Engineer: The target is a GST N-terminal domain-containing protein from leotiomyceta.

Target sequence: MAPSLKLYDAPAPNPYVVRLFILERGGLNLDVEQVDIMKLENRRLAYRTNVNPRGELPALRIDDKTVLTEITAICEYLDEIATGGKSLFGETAMERAETRMWLRRMDLEIAQPVIAWFRNDPATIDFYKGNRIPTPEARVVQKVMINKFLNLLDDELE

Starting minibinder: MKSNLSKKGRKILRKKVKKLKKLFSDDDDDDWDDYIEILKIVVHLWLFFYKMFYNDDSTYFIFI

In silico complex, binder last:
């Protein structure tokens, strides 16, 4: 008896990762609710009160009282409750630790800086006004740091 | 990156990393097509570390 789960989703990178994880993992049965981020539904009081006080996506409702946030936490929970197939995190403690190590590194060193760099562009500022303080001058440093992380990753994949 | 990726998988992932590096090294690359490409590669890198090799041709991934 799988719990009745609901993913709060939108056409954006972060929730897209979770949706693709669900499709690839298999063995999951859950509802998907589209949140209209173009109309800022995720930032309105109803969403923040009933789903996620931070106004962010994705979010996974476990039951009437419990909502999980954060891509890697959501995906790990889904991996553990899915039926059949193979774990996308790994079958041994060491395999799962390696997966978590790389996912955290990817998140901190590539995804977060790239998304911040995108959000600091004057062209995107109007979409995010009221939700964050833009720092366009940080974009130069962000590109340098992202390039550094990508060079390190490239060397490690050789 | 020992047990999680095959030699073929590492080669594919490395190609994606190199494309991302090229997109970031050009200071004139602030157009919308470049942003979409960059964000898709970031998603694909996430998926690789979940032991997935996903080829995404979807246009649903539109980030504004």

Analyst: Every structure and outcome here is a computer prediction, with nothing measured in a lab.

Engineer: What happens with binder replacements L5->F, R14->Y, Y35->L and F49->Y together?

Analyst: The variant ranks lower, so the start remains the working design. Originally, binder R14 forms salt bridges with target D154 and E158, Y35 hydrogen-bonds to target D121 and R139, and F49 lies against target W102, L103 and M106. L5 only grazes the target. The variant cannot be placed reliably, so its contacts offer no explanation.

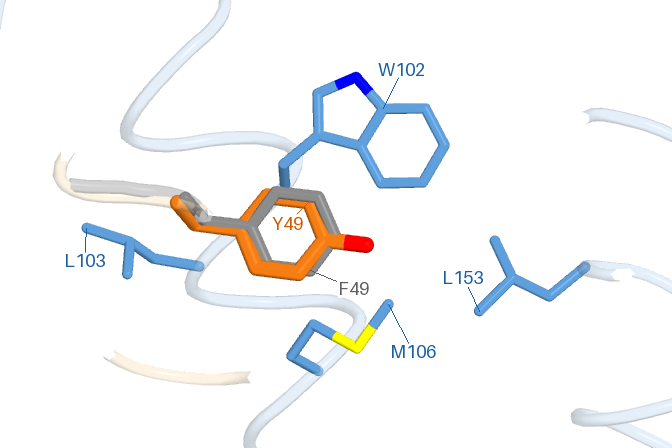
Binder F49->Y beside target W102, L103, M106 and L153, with the old side chain gray, the new orange and target residues blue. Throughout, dashed lines are the polar contacts of just the one model drawn; only those that persist from model to model count as bonds in the text.

Engineer: What about V43->S, in the binder's second helix?

Analyst: Predicted affinity rises, and this becomes the working design. Valine touches target P13, Y16 and V17; serine keeps Y16 and hydrogen-bonds to the P13 backbone. A small hydroxyl seems to suit that spot, though new hydrogen bonds from binder H44 and K51 may also help.

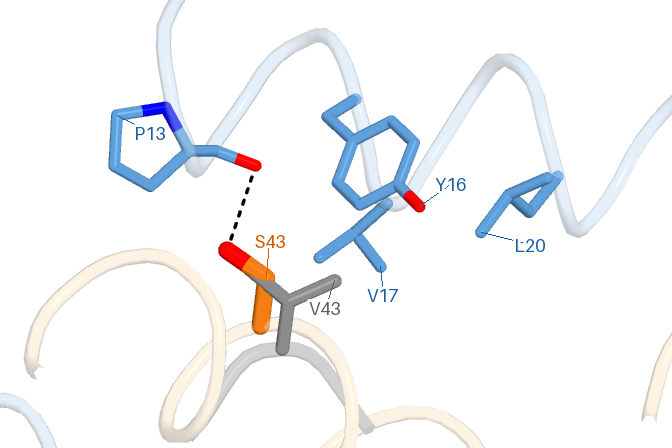
Binder V43->S with target P13, Y16, V17 and L20.

Engineer: And R14->I, F24->H, D30->Q and Y35->I?

Analyst: That combination is expected to reduce affinity. Binder positions 14 and 30 lose their salt bridges to target D154 and R139, and histidine at 24 loses target V114. Isoleucine at 35 retains only target F118, giving up tyrosine's hydrogen bonds. No single loss can be blamed.

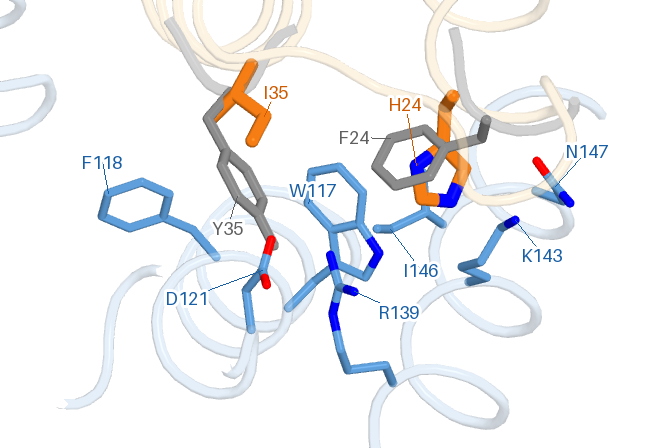
Binder F24->H and Y35->I near target W117, F118, D121, R139 and K143.

Engineer: How do K21->A, Y35->I, L39->I and F49->W fare?

Analyst: They rank lower. Alanine loses the salt bridge to target D154, and binder position 35 again sheds its hydrogen bonds, while 39 still touches target P13. Tryptophan at 49 makes no stable contact, perhaps being too bulky for the patch around target M106, but its effect is not isolated.

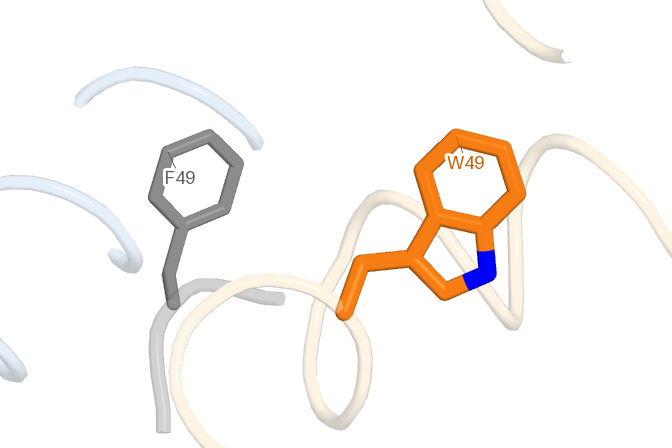
Binder F49->W, with the old binder overlaid on the new pose.

Engineer: What does F24->Y do alone, in the binder's first helix?

Analyst: Predicted affinity falls. The ring stays against target W117, K143 and I146 but trades V114 for N147, and binder K51 and M52 lose target L88. The added hydroxyl may draw the ring out of its hydrophobic seat.

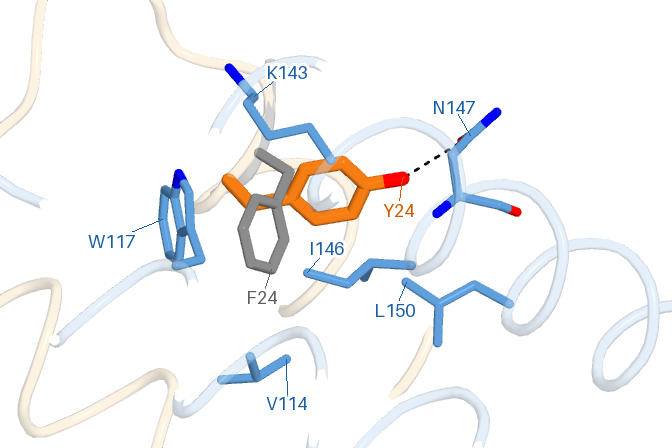
Binder F24->Y among target V114, W117, K143, I146 and N147.

Engineer: And L13->M, in the same helix?

Analyst: The ranking hardly moves, so leucine stays. Methionine keeps target L157 and also reaches L153, while binder W32 loses target T124. Either hydrophobic side chain appears adequate.

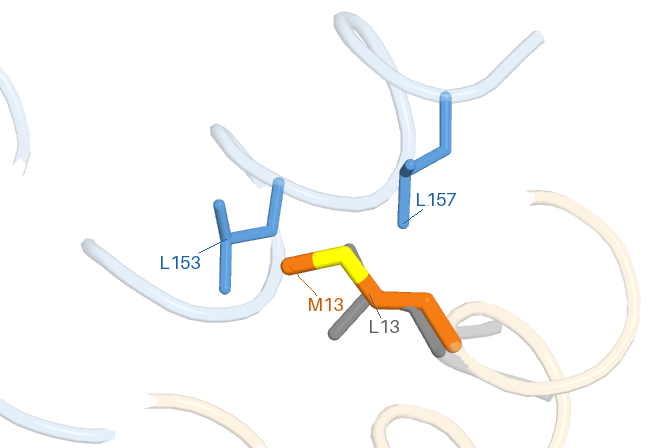
Binder L13->M beside target L153 and L157.

Engineer: What about K21->F?

Analyst: It is expected to reduce affinity. Lysine's carbon chain rests on target L150, while its charged tip hydrogen-bonds to N151 and pairs with D154. Phenylalanine touches L150 and N151 but makes neither polar interaction, which probably explains the drop.

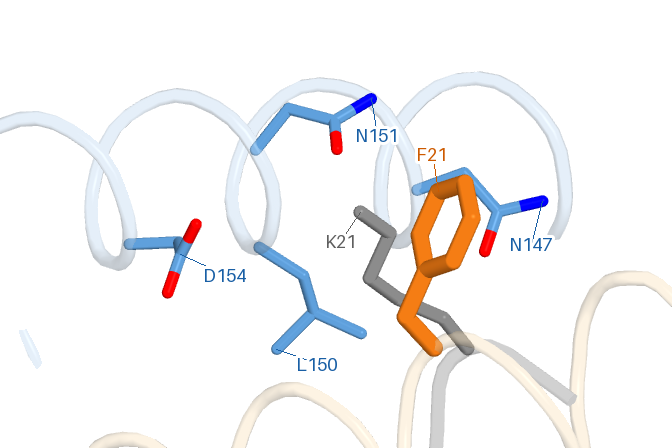
Binder K21->F with target N147, L150, N151 and D154.

Engineer: How does V42->R, in the second helix, compare?

Analyst: It ranks far lower. Valine nestles against target I110, A111 and V114, whereas the variant has no dependable modelled placement. A long, charged side chain probably cannot fit this tight, nonpolar site.

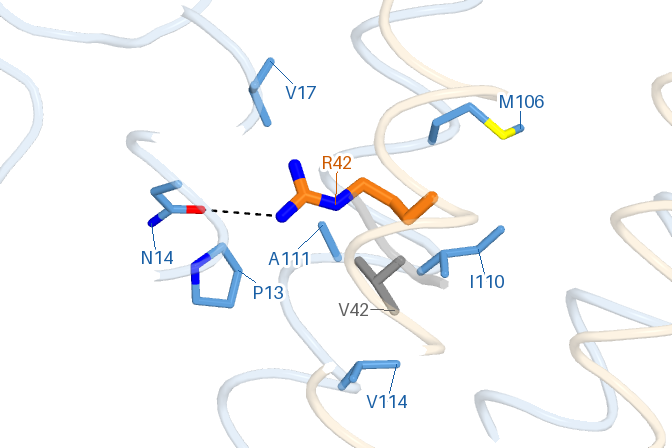
Binder V42->R among target P13, M106, I110, A111 and V114.

Engineer: And F24->A?

Analyst: Predicted affinity falls. Alanine loses target V114 and W117 and only brushes K143, I146 and N147. Together with the tyrosine result, this suggests that the site favors both bulk and nonpolar character.

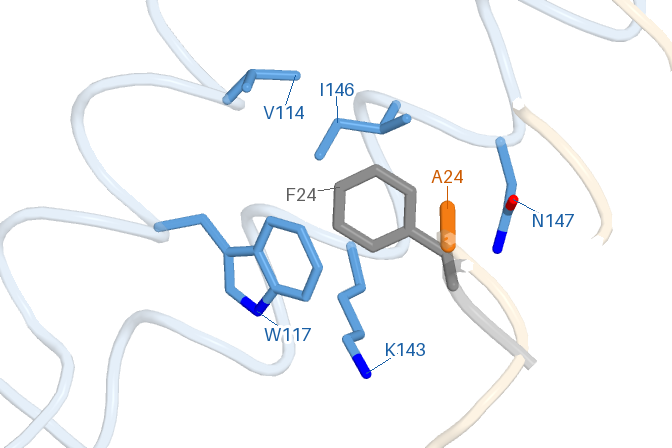
Binder F24->A with target V114, W117, K143, I146 and N147.

Engineer: What comes of K2->L, L45->M and F49->M?

Analyst: Together they are expected to enhance affinity, and all enter the working design. Near the binder's N terminus, lysine scarcely reaches the target, while leucine meets target W102, E156 and L157. Binder M49 keeps target W102, L103 and M106 but loses L153, and position 45 loosens its contact with M106. Binder S43 also loses its hydrogen bond. Leucine's added packing may outweigh these losses, but the credit cannot be divided.

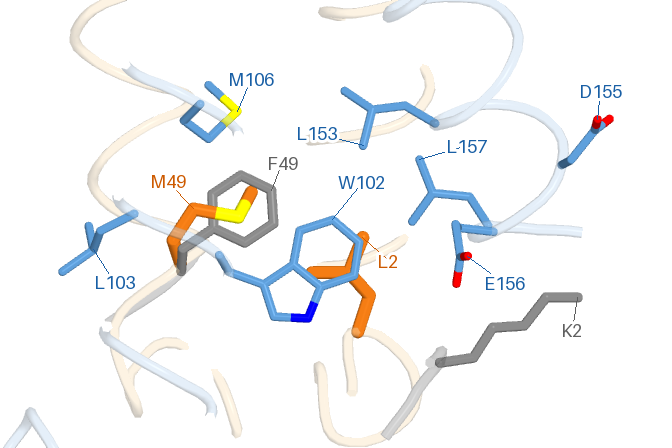
Binder F49->M and K2->L near target W102, L103, M106, E156 and L157.

Engineer: What if L2->E follows?

Analyst: That variant ranks lower. Glutamate leaves leucine's partners and merely skims target E98, while several other contacts rearrange. A negative charge plausibly suits neither the ring of target W102 nor the acidic residues nearby.

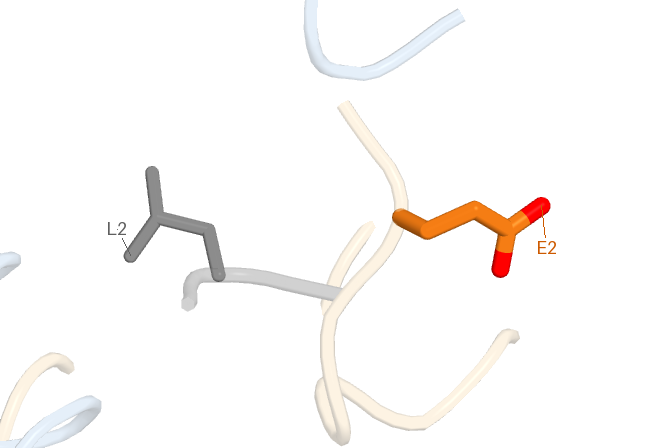
Binder L2->E, with the old binder overlaid on the new pose.

Engineer: How about V17->I, L39->F, K51->R and T59->P?

Analyst: Predicted affinity rises, and all four are carried forward. Where binder L39 makes only glancing contact, phenylalanine reaches target P13, V114, I115 and F118. In the loop after the second helix, arginine keeps lysine's backbone bond to target L88 and salt bridge to E98, adding hydrogen bonds to T99 and the F89 and E95 backbones. Binder I17 keeps the same partners, and position 59 still has no stable contact. F39 and R51 look the likeliest contributors, though neither is isolated.

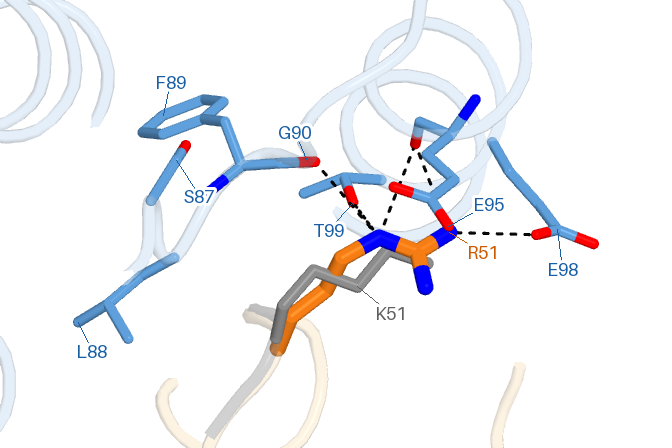
Binder K51->R with target L88, F89, E95, E98 and T99.

Engineer: And L2->I, D30->M and Y35->F?

Analyst: Predicted affinity holds about level, so none is kept. Isoleucine trades target W102 for L157, and methionine loses the salt bridge to target R139. Phenylalanine lacks tyrosine's hydrogen bonds but still meets target W117, F118 and T124. The ring may matter more than the hydroxyl, although new contacts from binder D27 could mask a cost.

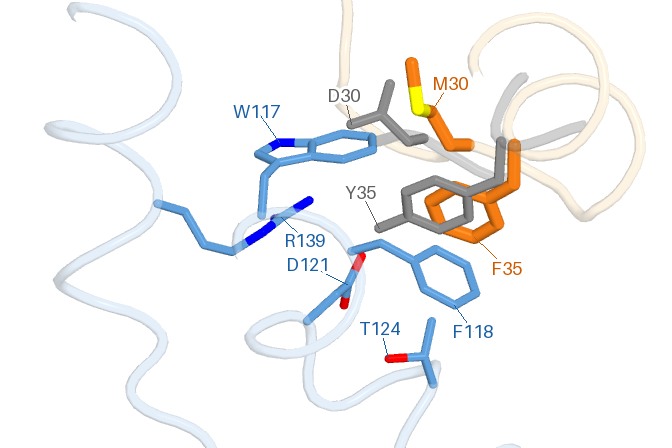
Binder Y35->F and D30->M near target W117, F118, D121, T124 and R139.

Engineer: What does R10->K do in the first helix?

Analyst: It ranks about the same, and arginine stays. Lysine still lies against target L157 but loses the hydrogen bond to its backbone, so that bond seems dispensable.

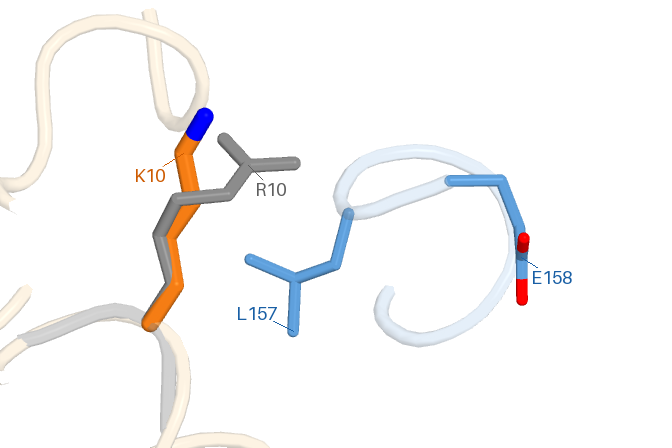
Binder R10->K beside target L157 and E158.

Engineer: And Y60->V, in the binder's tail?

Analyst: This ranks higher and joins the working design. Valine gives up a hydrogen bond to the backbone of target L23, but keeps touching L23 and E24 and adds L20. Binder P59 and F63 also settle against target L23, suggesting that the smaller side chain lets the tail lie closer. The gain comes despite binder R51 losing its hydrogen bonds to target F89 and T99.

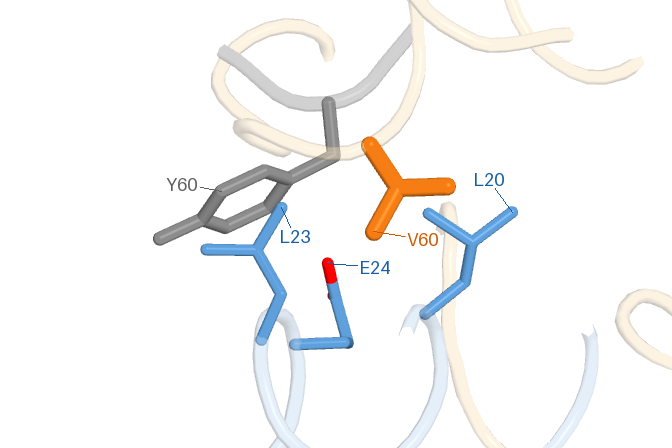
Binder Y60->V with target L20, L23 and E24.

Engineer: What about the reversal I17->V?

Analyst: Little change in affinity is expected, and isoleucine remains. Both side chains contact target L150 and L153, which suggests that V17->I contributed little to its group's earlier gain.

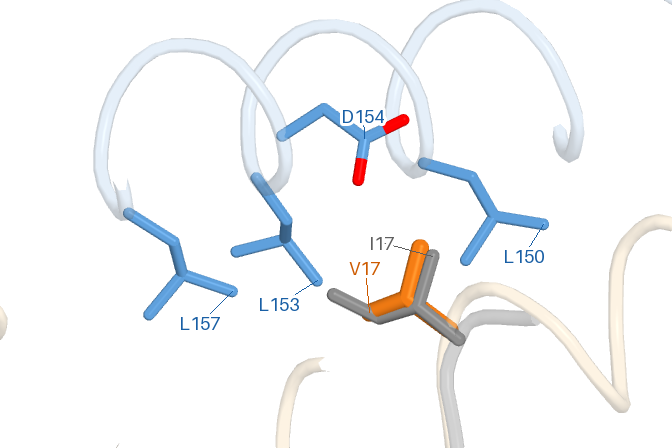
Binder I17->V near target L150, L153, D154 and L157.

Engineer: How does R14->M fare?

Analyst: It roughly ties with the working design, which keeps arginine. Methionine exchanges a hydrogen bond to the backbone of target L157 for packing against that residue. Binder R14 no longer makes its original salt bridges, so its charge may matter little here.

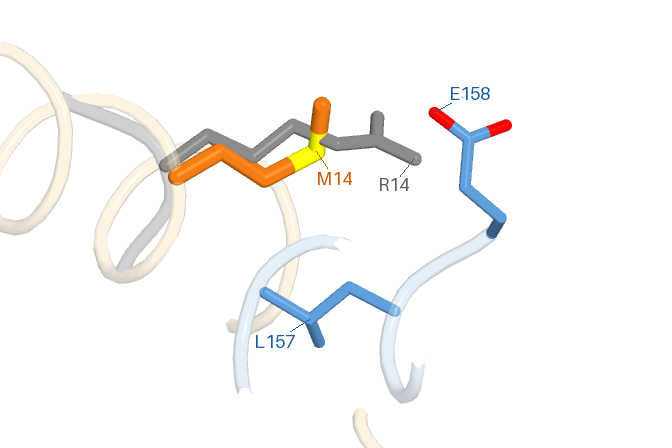
Binder R14->M beside target L157 and E158.

Engineer: And F53->R, in the loop after the second helix?

Analyst: Predicted affinity falls. Phenylalanine hardly reaches target E24, whereas arginine forms a salt bridge and hydrogen bonds with it, so the local contacts do not explain the result. Elsewhere, binder S43 and H44 gain hydrogen bonds, but M1 loses target E98 and T99, a possible cost.

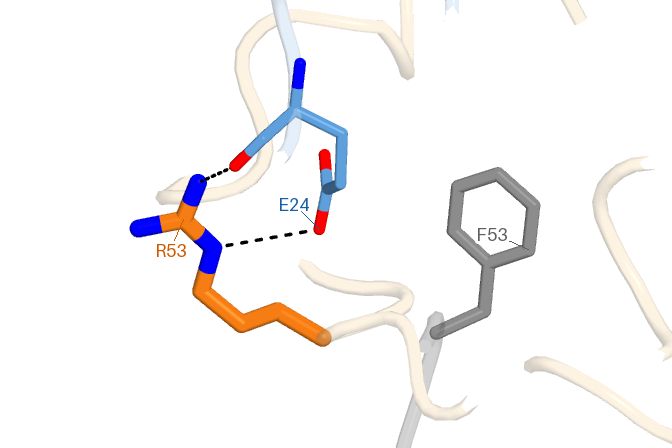
Binder F53->R beside target E24.

Engineer: What about L2->H?

Analyst: The ranking is essentially unchanged, so leucine stays. Histidine keeps target W102 and adds L153. The position evidently tolerates a polar ring better than glutamate's negative charge.

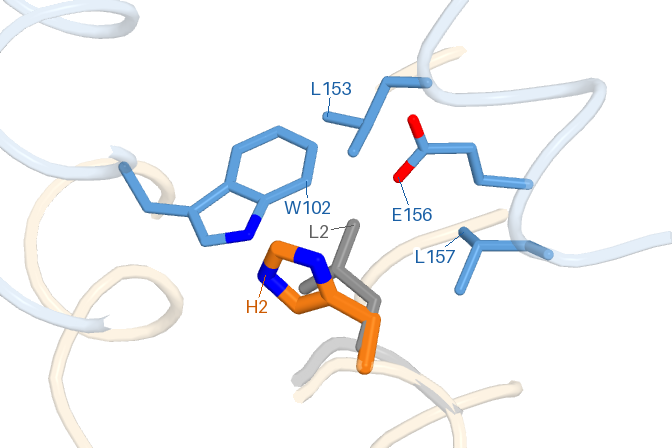
Binder L2->H with target W102, L153, E156 and L157.

Engineer: Which design is best overall?

Analyst: The working design carrying K2->L, V17->I, L39->F, V43->S, L45->M, F49->M, K51->R, T59->P and Y60->V. It ranks far higher than the start, and its interface is predicted with confidence.

Final sequence: MLSNLSKKGRKILRKKIKKLKKLFSDDDDDDWDDYIEIFKIVSHMWLFMYRMFYNDDSPVFIFI

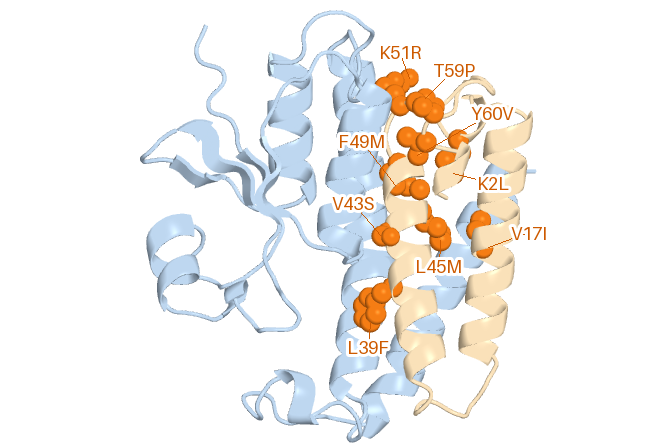
The final complex, with the target pale blue, the binder pale orange and side chains that differ from the start as orange spheres.

Engineer: What does this target want from a binder?

Analyst: The predictions favor a hydrophobic core with closely matched side chains. Single replacements support phenylalanine at binder position 24, against target V114 and W117, and compact valine at 42, against target I110 and A111. They also favor lysine at 21 to pair with target D154, serine at 43 beside target P13, and valine at 60 near target L20 and L23.

Grouped replacements give weaker support for aromatic rings at binder positions 35 and 39, methionine at 49, arginine at 51 and an uncharged residue at 2. Binder W46 and Y50 make broad modelled contacts but are untested, while 10, 13, 14 and 17 tolerate the single replacements tried.

The predictions argue against arginine at binder position 42 above all, and against glutamate at 2, phenylalanine at 21, and a smaller or more polar residue at 24. They also disfavor arginine at 53, where an added salt bridge is not enough to raise predicted affinity.